# Fitting a nanobody to a strand and helix of ferredoxin

An exposed β-strand beside a helix poses a mixed chemical problem. A binder has to satisfy the strand's backbone hydrogen bonds, cover the nonpolar side chains next to it and accommodate the charges around the rim. Here that site belongs to ferredoxin from Clostridium, and the binder is a nanobody. All structures and binding outcomes below are computed, and none is measured.

Target sequence: MKSSIKVINLNNKKVISNIRSALANKNGIIACEIKATQGTIDVIYDEHYIKEEEILDTIENLGYSTI

Starting nanobody: QVQLQESGGGSVQPGGSLTLSCAASGYAFEIEEMGWFRQAPGKENEGVAAILIKIGETTYADSVKGRFTISRDNAKDTVYLRMNSLKPEDTAIYYCASDEYDPSSDIYYFYWGQGTQVTVSS

Predicted complex (target, then binder):
């Protein structure tokens, strides 16, 4: 499964680092592309272990807004 | 596409040693960092060790300092995790991870391997 997620204020190294670390803590994430200039995160994941809703919740629980 | 291949997992007795390896291939840009995470049964993933590929700077989780050593092959995009003085609490699936950065597009690429099992029990 692939999801593309818009994140406000993504063009910030601290935000990117925090999101990467939080996703690394989740089972089922295979790859992540953080497009800092575009403000989007493309995530490839195994839907048997994790769903898009949990990915969105992970980002939002860090204090970042998703669209 | 980047591919990460972990190997070297297995079963050992407490106090034993294992060396894990992770080979990276298929990358299009310079790898910035490689490292290891682990997930014990019923727990969230924990960062274990990382190495900045260009300068060789290493970092470790407090729980493994003095027992684990991350290193790289000078000629390859391969990293190793030498684990000494293993404890039952080190039992986990160990995942390799790599970070790539493309400055021309301002895109960060993060990849994780499939994992290799390490079991420490008597």
């Amino acid at each position: 499964m692939k999801s593309s997620i818009k994140v406000i204020n993504l063009n910030n190294k601290k935000v990117i680092s925090n999101i990467r670390s939080a996703l690394a803590n989740k089972n089922g994430i295979i790859a992540c592309e953080i497009k800092a200039t575009q403000g989007t995160i493309d995530v490839i994941y195994d839907e048997h272990y994790i769903k898009e809703e949990e990915i969105l919740d992970t980002i939002e629980n860090l204090g970042y807004s998703t669209i | 596409q980047v591919q990460l291949q972990e190997s070297g997992g297995g079963s050992v007795q407490p106090g034993g040693s294992l060396t894990l390896s992770c080979a990276a291939s298929g990358y299009a840009f310079e790898i910035e960092e490689m490292g290891w995470f682990r997930q014990a049964p019923g727990k969230e993933n924990e960062g274990v060790a990382a190495i900045l590929i260009k300068i060789g700077e290493t970092t470790y989780a407090d729980s493994v300092k003095g027992r684990f050593t991350i290193s790289r092959d000078n000629a390859k995009d391969t990293v190793y995790l030498r684990m000494n003085s293993l404890k039952p609490e080190d039992t986990a699936i160990y995942y390799c991870a790599s970070d790539e950065y493309d400055p021309s597009s301002d895109i960060y690429y993060f990849y994780w391997g499939q994992g290799t099992q390490v079991t420490v029990s008597s």

Numbering runs sequentially along each chain and follows no antibody scheme.

In the starting model, the binder's CDR3 loop lies along the strand. Binder residues Asp106, Tyr108, Phe110 and framework Trp112 form backbone hydrogen bonds with target Ala36, Ile34, Cys32 and Ile30, respectively. On the helix side, binder Asp99 forms a salt bridge with target Arg20, while binder Phe37 and Asn45 meet target Ala24. Each design mutates the running best, initially this nanobody, and is compared with it.

## Design 1: Tyr108Arg, Tyr111His

Binder Tyr108 rests against target Ile16, and Tyr111 against target Ala31. Replacing them with arginine and histidine is predicted to diminish binding sharply. No reliable bound structure emerges. A charge beside the nonpolar isoleucine may be costly, though either mutation could be responsible.

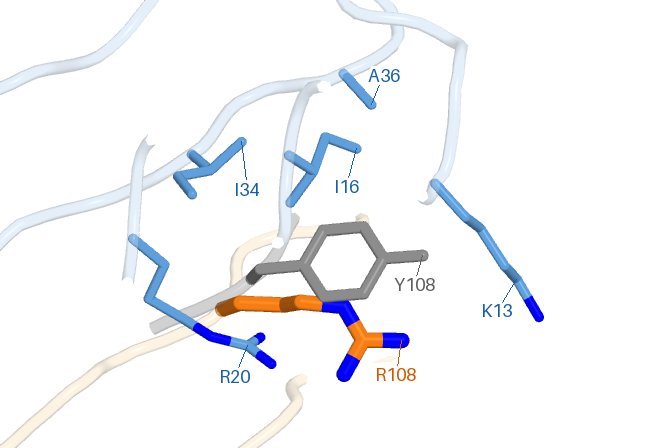
Tyr108Arg near target Lys13, Ile16, Arg20 and Ile34, with the old side chain gray, the new one orange and target residues blue. These views use one predicted model apiece and draw its polar contacts as dashes; only those that persist from model to model count as bonds in the text.

## Design 2: Tyr108Trp, Tyr109Phe

The binder tyrosines touching target Ile16 and Glu33 become other aromatics. The pair is predicted to diminish binding, and the nanobody's placement becomes uncertain. Tryptophan may be too bulky, or a lost hydroxyl may matter.

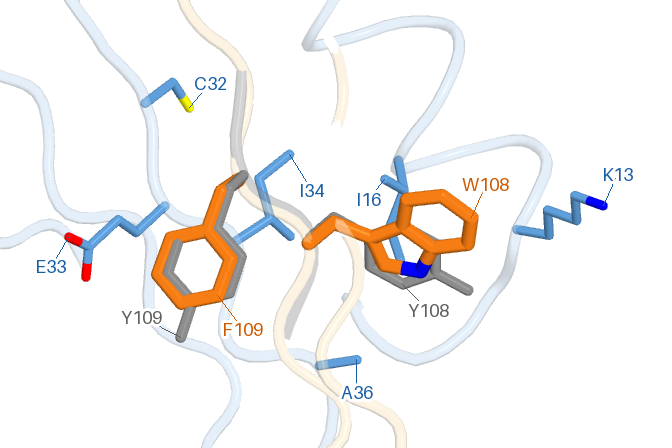
Tyr108Trp and Tyr109Phe with target Ile16, Glu33 and Ile34.

## Design 3: Ile107Arg, Tyr108Phe

Binder Ile107, which lies against target Lys35, becomes arginine, and Tyr108, on target Ile16, loses its hydroxyl. These mutations are predicted to diminish binding greatly. The new contacts cannot be read with confidence, but repulsion between the arginine and the target lysine is a plausible cause.

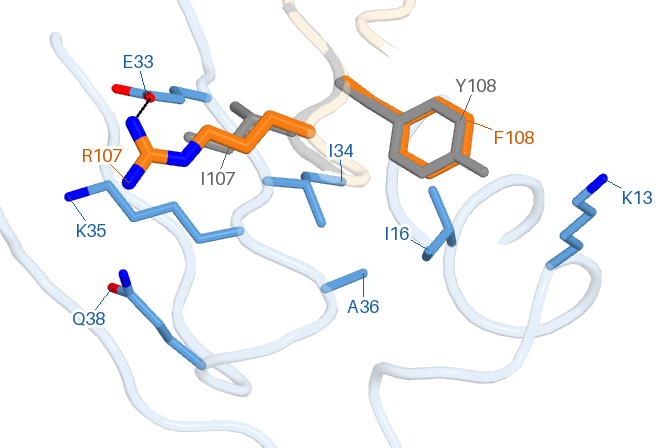
Ile107Arg and Tyr108Phe beside target Ile16, Glu33 and Lys35.

## Design 4: Ile107Phe, Phe110Leu

Binder Ile107 touches target Lys35, while Phe110 sits between helix and strand, among target Ile16, Arg20, Cys32 and Ile34. Adding a ring at the first position and removing one at the second is predicted to diminish binding severely. The complex is poorly defined, perhaps because leucine cannot fill the space the ring occupies.

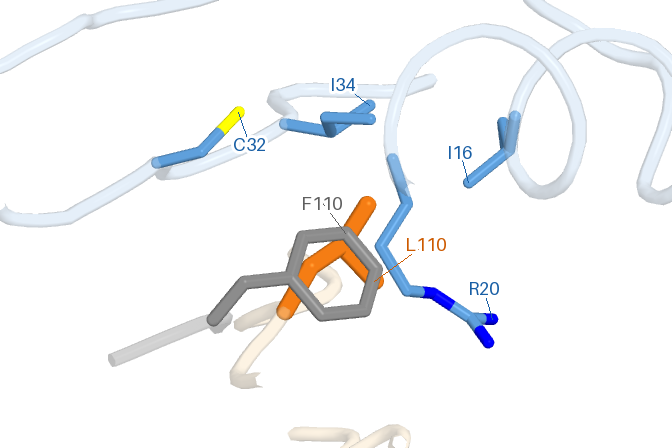
Phe110Leu among target Ile16, Arg20, Cys32 and Ile34.

## Design 5: Asp106Asn, Tyr109Arg

Binder Asp106 hydrogen-bonds to target Thr37 and the Ala36 backbone, and Tyr109 leans on target Glu33. Substituting asparagine and arginine is predicted to boost binding, and this design becomes the running best.

Asn106 keeps those bonds and adds one to target Asn11. Arg109 stays against target Glu33 and now forms a salt bridge with it. Binder Ile107 also gains contact with target Glu33, and binder Tyr108 with target Ala36. Better polar pairing probably seats the loop more closely, although neither mutation is tested alone.

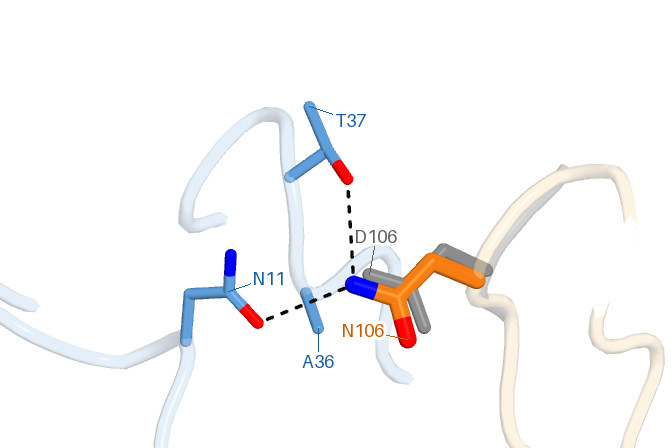
Asp106Asn with target Asn11, Ala36 and Thr37.

## Design 6: Ile107Val, Tyr108Val, Arg109Leu, Tyr111Leu

Smaller aliphatic residues replace binder side chains that together cover target Ile16, Ala31, Glu33, Lys35 and Ala36. The set is predicted to diminish binding sharply and yields no dependable structure. Leucine cannot keep the salt bridge, and the shorter side chains probably leave target surface uncovered.

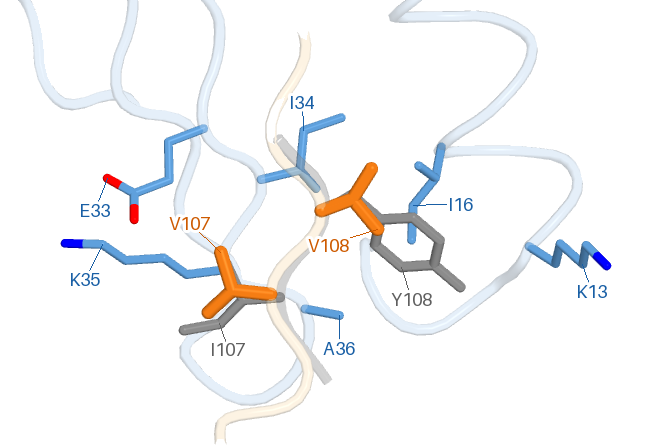
Ile107Val and Tyr108Val near target Ile16, Glu33, Lys35 and Ala36.

## Design 7: Asp99Tyr, Tyr108Phe, Arg109Gly, Tyr111Phe

Binder Asp99 and Arg109 pair with target Arg20 and Glu33, while the tyrosines touch target Ile16, Ala36 and Ala31. Mutating all four is predicted to diminish binding greatly, leaving the bound arrangement unresolved. Losing the salt bridges is a likely cause, and glycine may also loosen the loop.

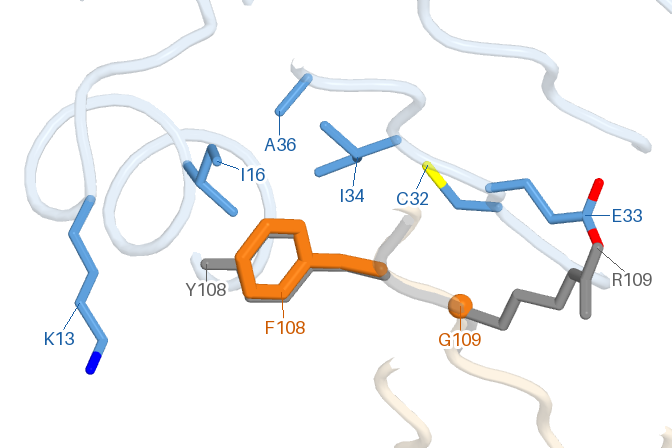
Tyr108Phe and Arg109Gly beside target Ile16, Glu33 and Ala36.

## Design 8: Ile107His, Phe110Leu

Histidine replaces binder Ile107, between target Glu33 and Lys35, and leucine replaces the ring next to target Ile16 and Ile34. This combination is predicted to diminish binding severely, with no trustworthy placement. Phe110Leu is shared with design 4, which casts suspicion on it, but both designs also lose Ile107.

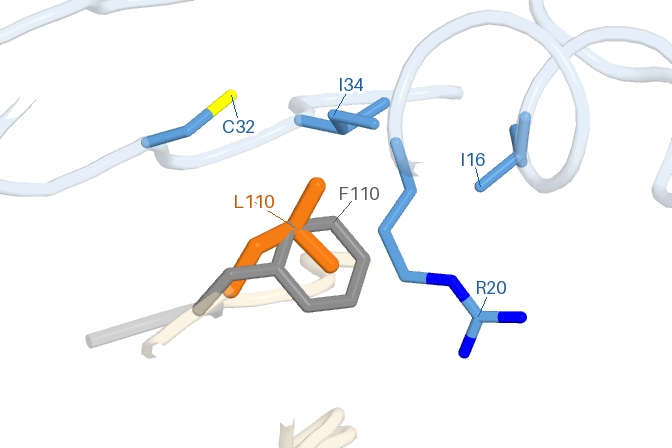
Phe110Leu with target Ile16, Arg20, Cys32 and Ile34.

## Design 9: Tyr108Phe, Tyr111Arg

Binder Tyr108 contacts target Ile16 and Ala36, and Tyr111 covers target Ala31. Changing them to phenylalanine and arginine is predicted to boost binding, so both mutations enter the running best.

Phe108 keeps the same contacts, including the backbone bond to target Ile34, which suggests that the hydroxyl is dispensable and that other mutations drive the losses in designs 3 and 7. Arg111 only grazes target Ile30 and Ala31. The contacts do not explain the gain.

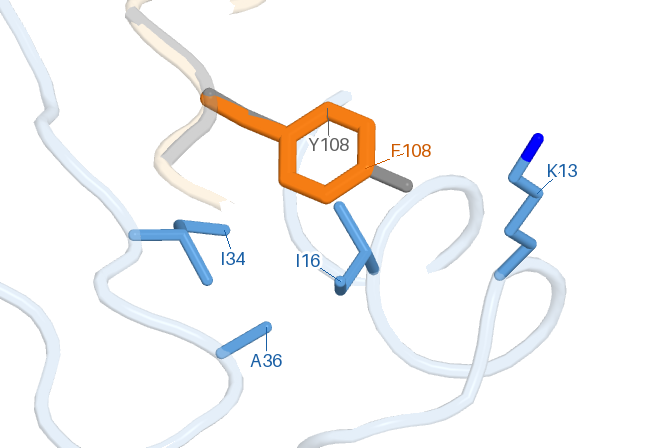
Tyr108Phe among target Lys13, Ile16, Ile34 and Ala36.

## Design 10: Asp99Leu, Asn106Leu

Binder Asp99 pairs with target Arg20, and Asn106 hydrogen-bonds to target Asn11 and Thr37. Leucine at both positions is predicted to diminish binding sharply. No clear complex forms in the model. Leucine is roughly similar in shape to both residues, so the missing polar groups are the likely problem.

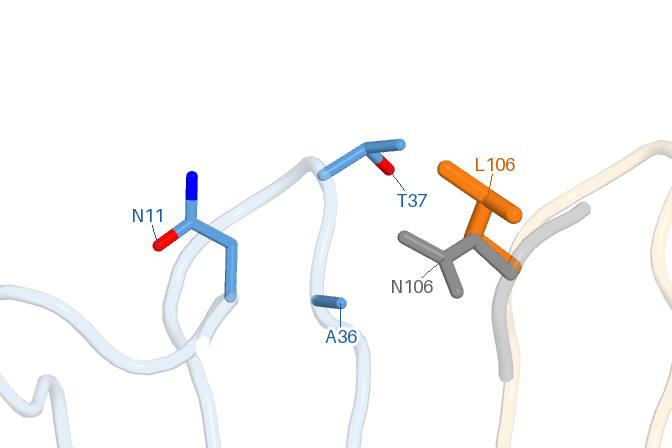
Asn106Leu beside target Asn11, Ala36 and Thr37.

## Design 11: Phe110Glu, Arg111Met

Glutamate replaces binder Phe110, which contacts target Ile16, Arg20, Cys32 and Ile34, and methionine replaces Arg111, on the fringe of target Ile30 and Ala31. Together they are predicted to diminish binding greatly, and the geometry is uncertain. Burying a carboxylate among isoleucines is probably costly, even with an arginine nearby.

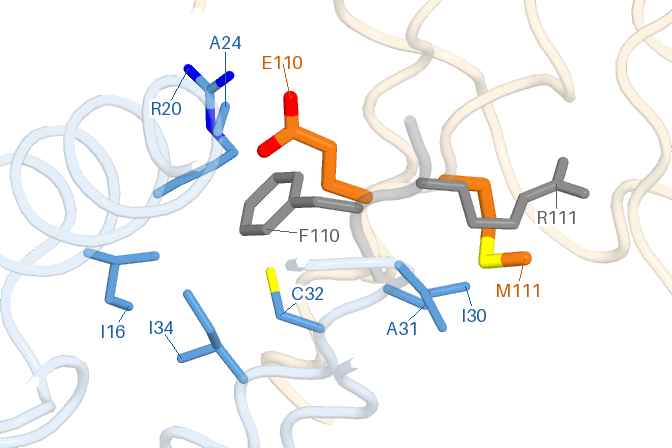
Phe110Glu and Arg111Met with target Ile16, Arg20, Ala31 and Ile34.

## Design 12: Ile53Val, Ser105Asp, Phe108Tyr, Arg111Tyr

Binder Ile53, in CDR2, has no consistent target contact, and Ser105 just brushes target Thr37. Phe108, on target Ile16 and Ala36, and Arg111, near target Ala31, revert to tyrosine. The four mutations are predicted to diminish binding.

Tyr111 settles against target Ala31 again, while contacts at the other three positions are unchanged. Undoing design 9 may account for the decline, but the contacts offer no clear reason.

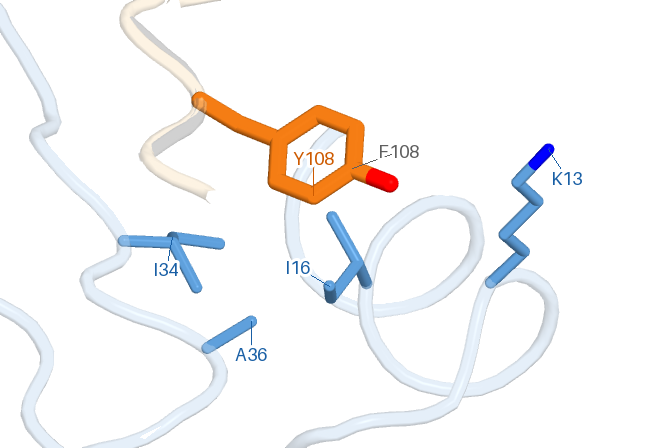
Phe108Tyr near target Lys13, Ile16, Ile34 and Ala36.

## Design 13: Asp99Arg, Arg111Pro

Binder Asp99, the partner of target Arg20, reverses its charge, and Arg111, which skims target Ile30 and Ala31, becomes proline. The change is predicted to diminish binding severely, with no credible bound structure. Like charges may repel, and proline could distort the backbone between the strand-pairing binder residues Phe110 and Trp112.

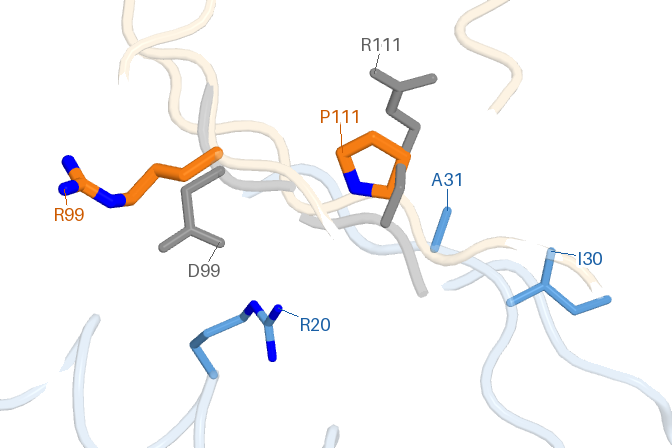
Asp99Arg and Arg111Pro with target Arg20, Ile30 and Ala31.

## Design 14: Ile107Phe, Phe110Gln

Binder Ile107 spans target Glu33 and Lys35, and Phe110 lies against target Ile16, Arg20, Cys32 and Ile34. Introducing phenylalanine and glutamine is predicted to diminish binding sharply. The nanobody cannot be placed reliably. A polar amide probably suits this largely nonpolar patch poorly, though Ile107Phe may contribute.

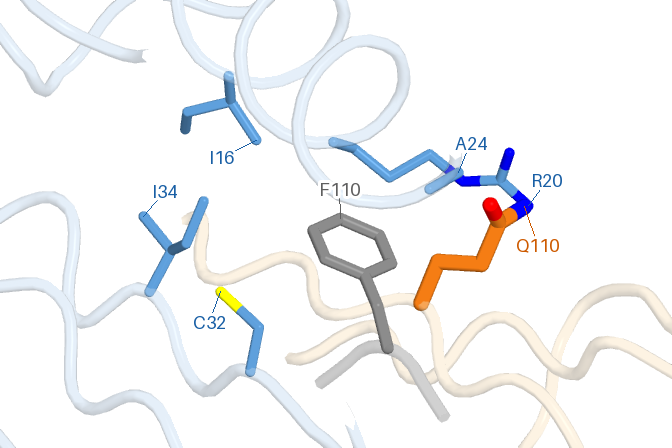
Phe110Gln, laid onto the earlier design's pose, among target Ile16, Arg20, Cys32 and Ile34.

## Design 15: Ala97Ser, Ser105Asp, Phe108Tyr, Arg111Ala

Binder Ala97, Ser105 and Arg111 make only glancing contact, with target Arg20, Thr37 and the Ile30–Ala31 segment respectively. Binder Phe108 rests on target Ile16 and Ala36. Mutating these four is predicted to boost binding, giving a new running best.

The new residues make essentially the same contacts, which leaves the gain unexplained. Design 12 shares Ser105Asp and Phe108Tyr, so the different outcomes trace to binder positions 53, 97 or 111. One possibility is that position 111 does better without a bulky ring.

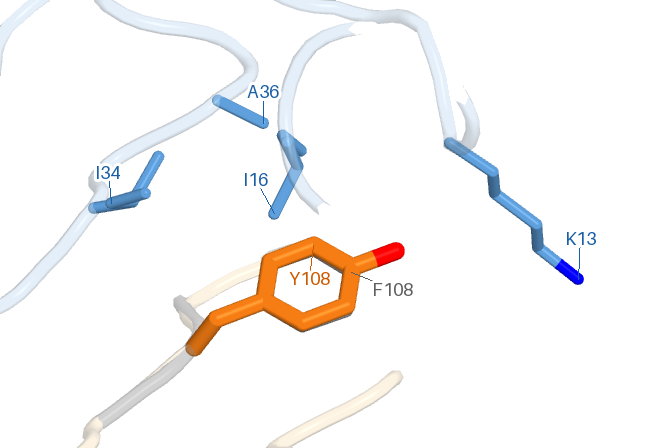
Phe108Tyr with target Lys13, Ile16, Ile34 and Ala36.

## Design 16: Ser97Trp, Asn106Ser, Tyr108Ile, Arg109Tyr

In the binder, Ser97 lies near target Arg20, Asn106 bonds to target Asn11 and Thr37, Tyr108 covers target Ile16 and Ala36, and Arg109 pairs with target Glu33. Their replacement is predicted to diminish binding greatly and leaves the interface undefined. Crowding by tryptophan, serine's shorter reach, the missing ring at 108 and the lost charge could each contribute.

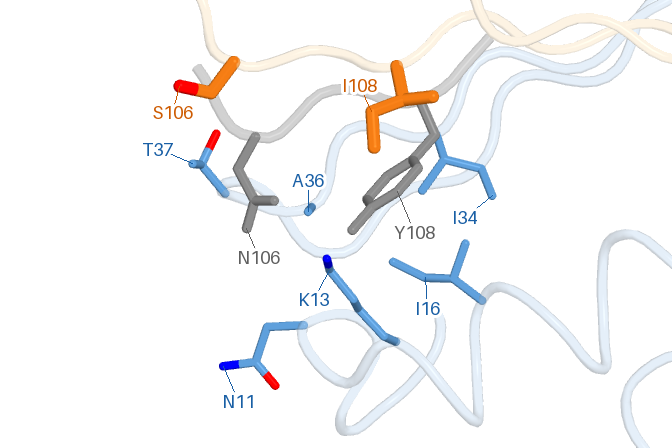
Asn106Ser and Tyr108Ile beside target Asn11, Ile16, Ala36 and Thr37.

## Design 17: Asp105Leu, Tyr108Lys

Binder Asp105 lightly touches target Thr37, and Tyr108 lies over target Ile16 and Ala36. Leucine and lysine here are predicted to diminish binding sharply.

Lys108 keeps the backbone bond to target Ile34 but loses the ring's nonpolar contacts, while Leu105 remains peripheral. Binder Asn106 loses its bond to target Asn11, although binder Asn45 gains contact with target Asn25. The lost packing at 108 seems the likeliest cause, suggesting that backbone pairing needs side-chain support.

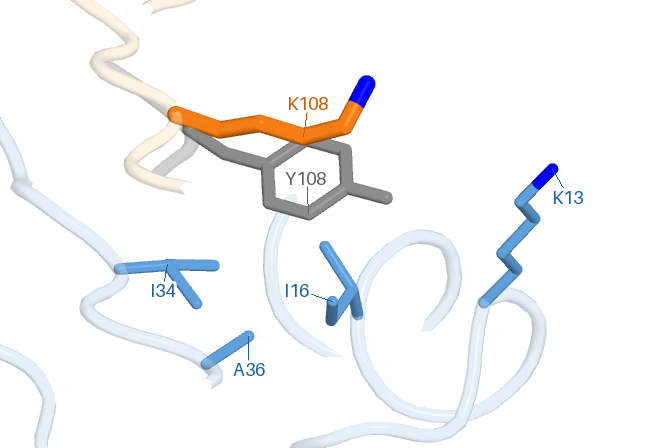
Tyr108Lys among target Lys13, Ile16, Ile34 and Ala36.

## Design 18: Asn106Asp, Arg109Phe

Binder Asn106, bonded to target Asn11 and Thr37, reverts to aspartate, and Arg109, paired with target Glu33, becomes phenylalanine. The pair is predicted to diminish binding.

Asp106 retains only its backbone bond to target Ala36. Phe109 still touches target Glu33 but cannot form a salt bridge. This near reversal of design 5 supports the value of those polar contacts without separating their effects.

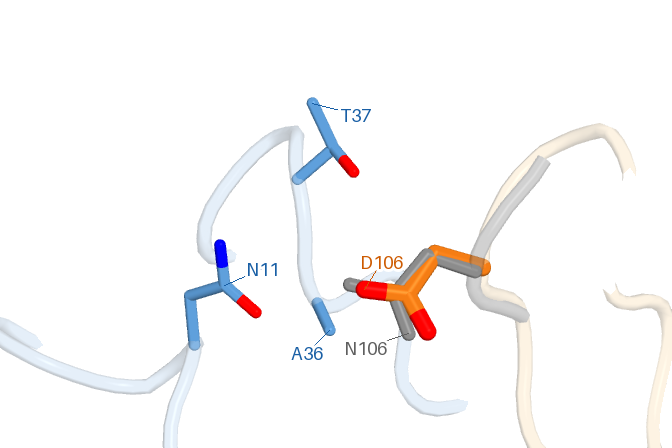
Asn106Asp with target Asn11, Ala36 and Thr37.

## Overall best: Ala97Ser, Ser105Asp, Asp106Asn, Tyr109Arg, Tyr111Ala

Design 15 is the overall best, and its five net mutations are together predicted to boost binding greatly over the starting nanobody.

Final sequence: QVQLQESGGGSVQPGGSLTLSCAASGYAFEIEEMGWFRQAPGKENEGVAAILIKIGETTYADSVKGRFTISRDNAKDTVYLRMNSLKPEDTAIYYCSSDEYDPSDNIYRFAWGQGTQVTVSS

Its interface is modelled with confidence and preserves the original strand pairing. From the binder's framework, Trp112 lies against target Ala24, Ile29, Ala31 and Cys32, Asn45 bonds to the backbone of target Ala24, and Gln1 touches target Ile44.

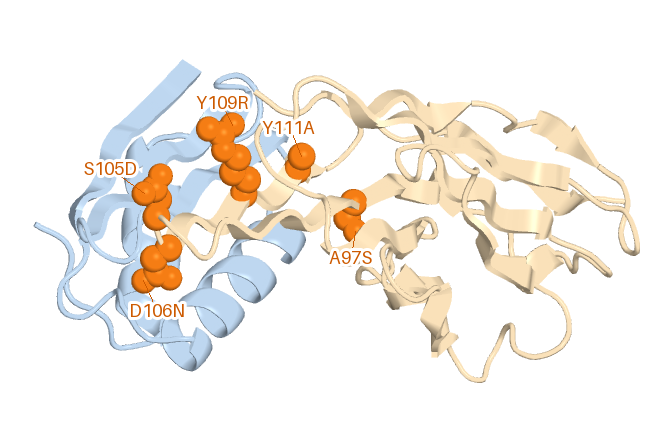
The final complex, with the target pale blue, the binder pale orange and side chains that differ from the start as orange spheres.

## What this target wants from a binder

The predictions favor a binder that pairs with the target strand through the backbone of positions 106, 108, 110 and 112, with aromatic side chains covering the adjoining nonpolar surface. Position 108 accepts tyrosine or phenylalanine against target Ile16 and Ala36. Phenylalanine is favored at 110 and isoleucine at 107, since every design replacing either fares far worse, though always with other mutations present. Binder Trp112 makes broad contact but is never varied.

Around this core, the predictions favor matched polar partners: binder Asp99 for target Arg20, binder Arg109 for target Glu33, and binder Asn106 for target Asn11 and Thr37. Peripheral binder positions allow more choice, with alanine or serine at 97, serine or aspartate at 105, and arginine or alanine in place of tyrosine at 111.

The modelled outcomes argue against charged, aliphatic or oversized side chains at 108, loss of the ring at 110, glycine or proline within the paired strand, and removal or reversal of the binder charges facing target Arg20 and Glu33.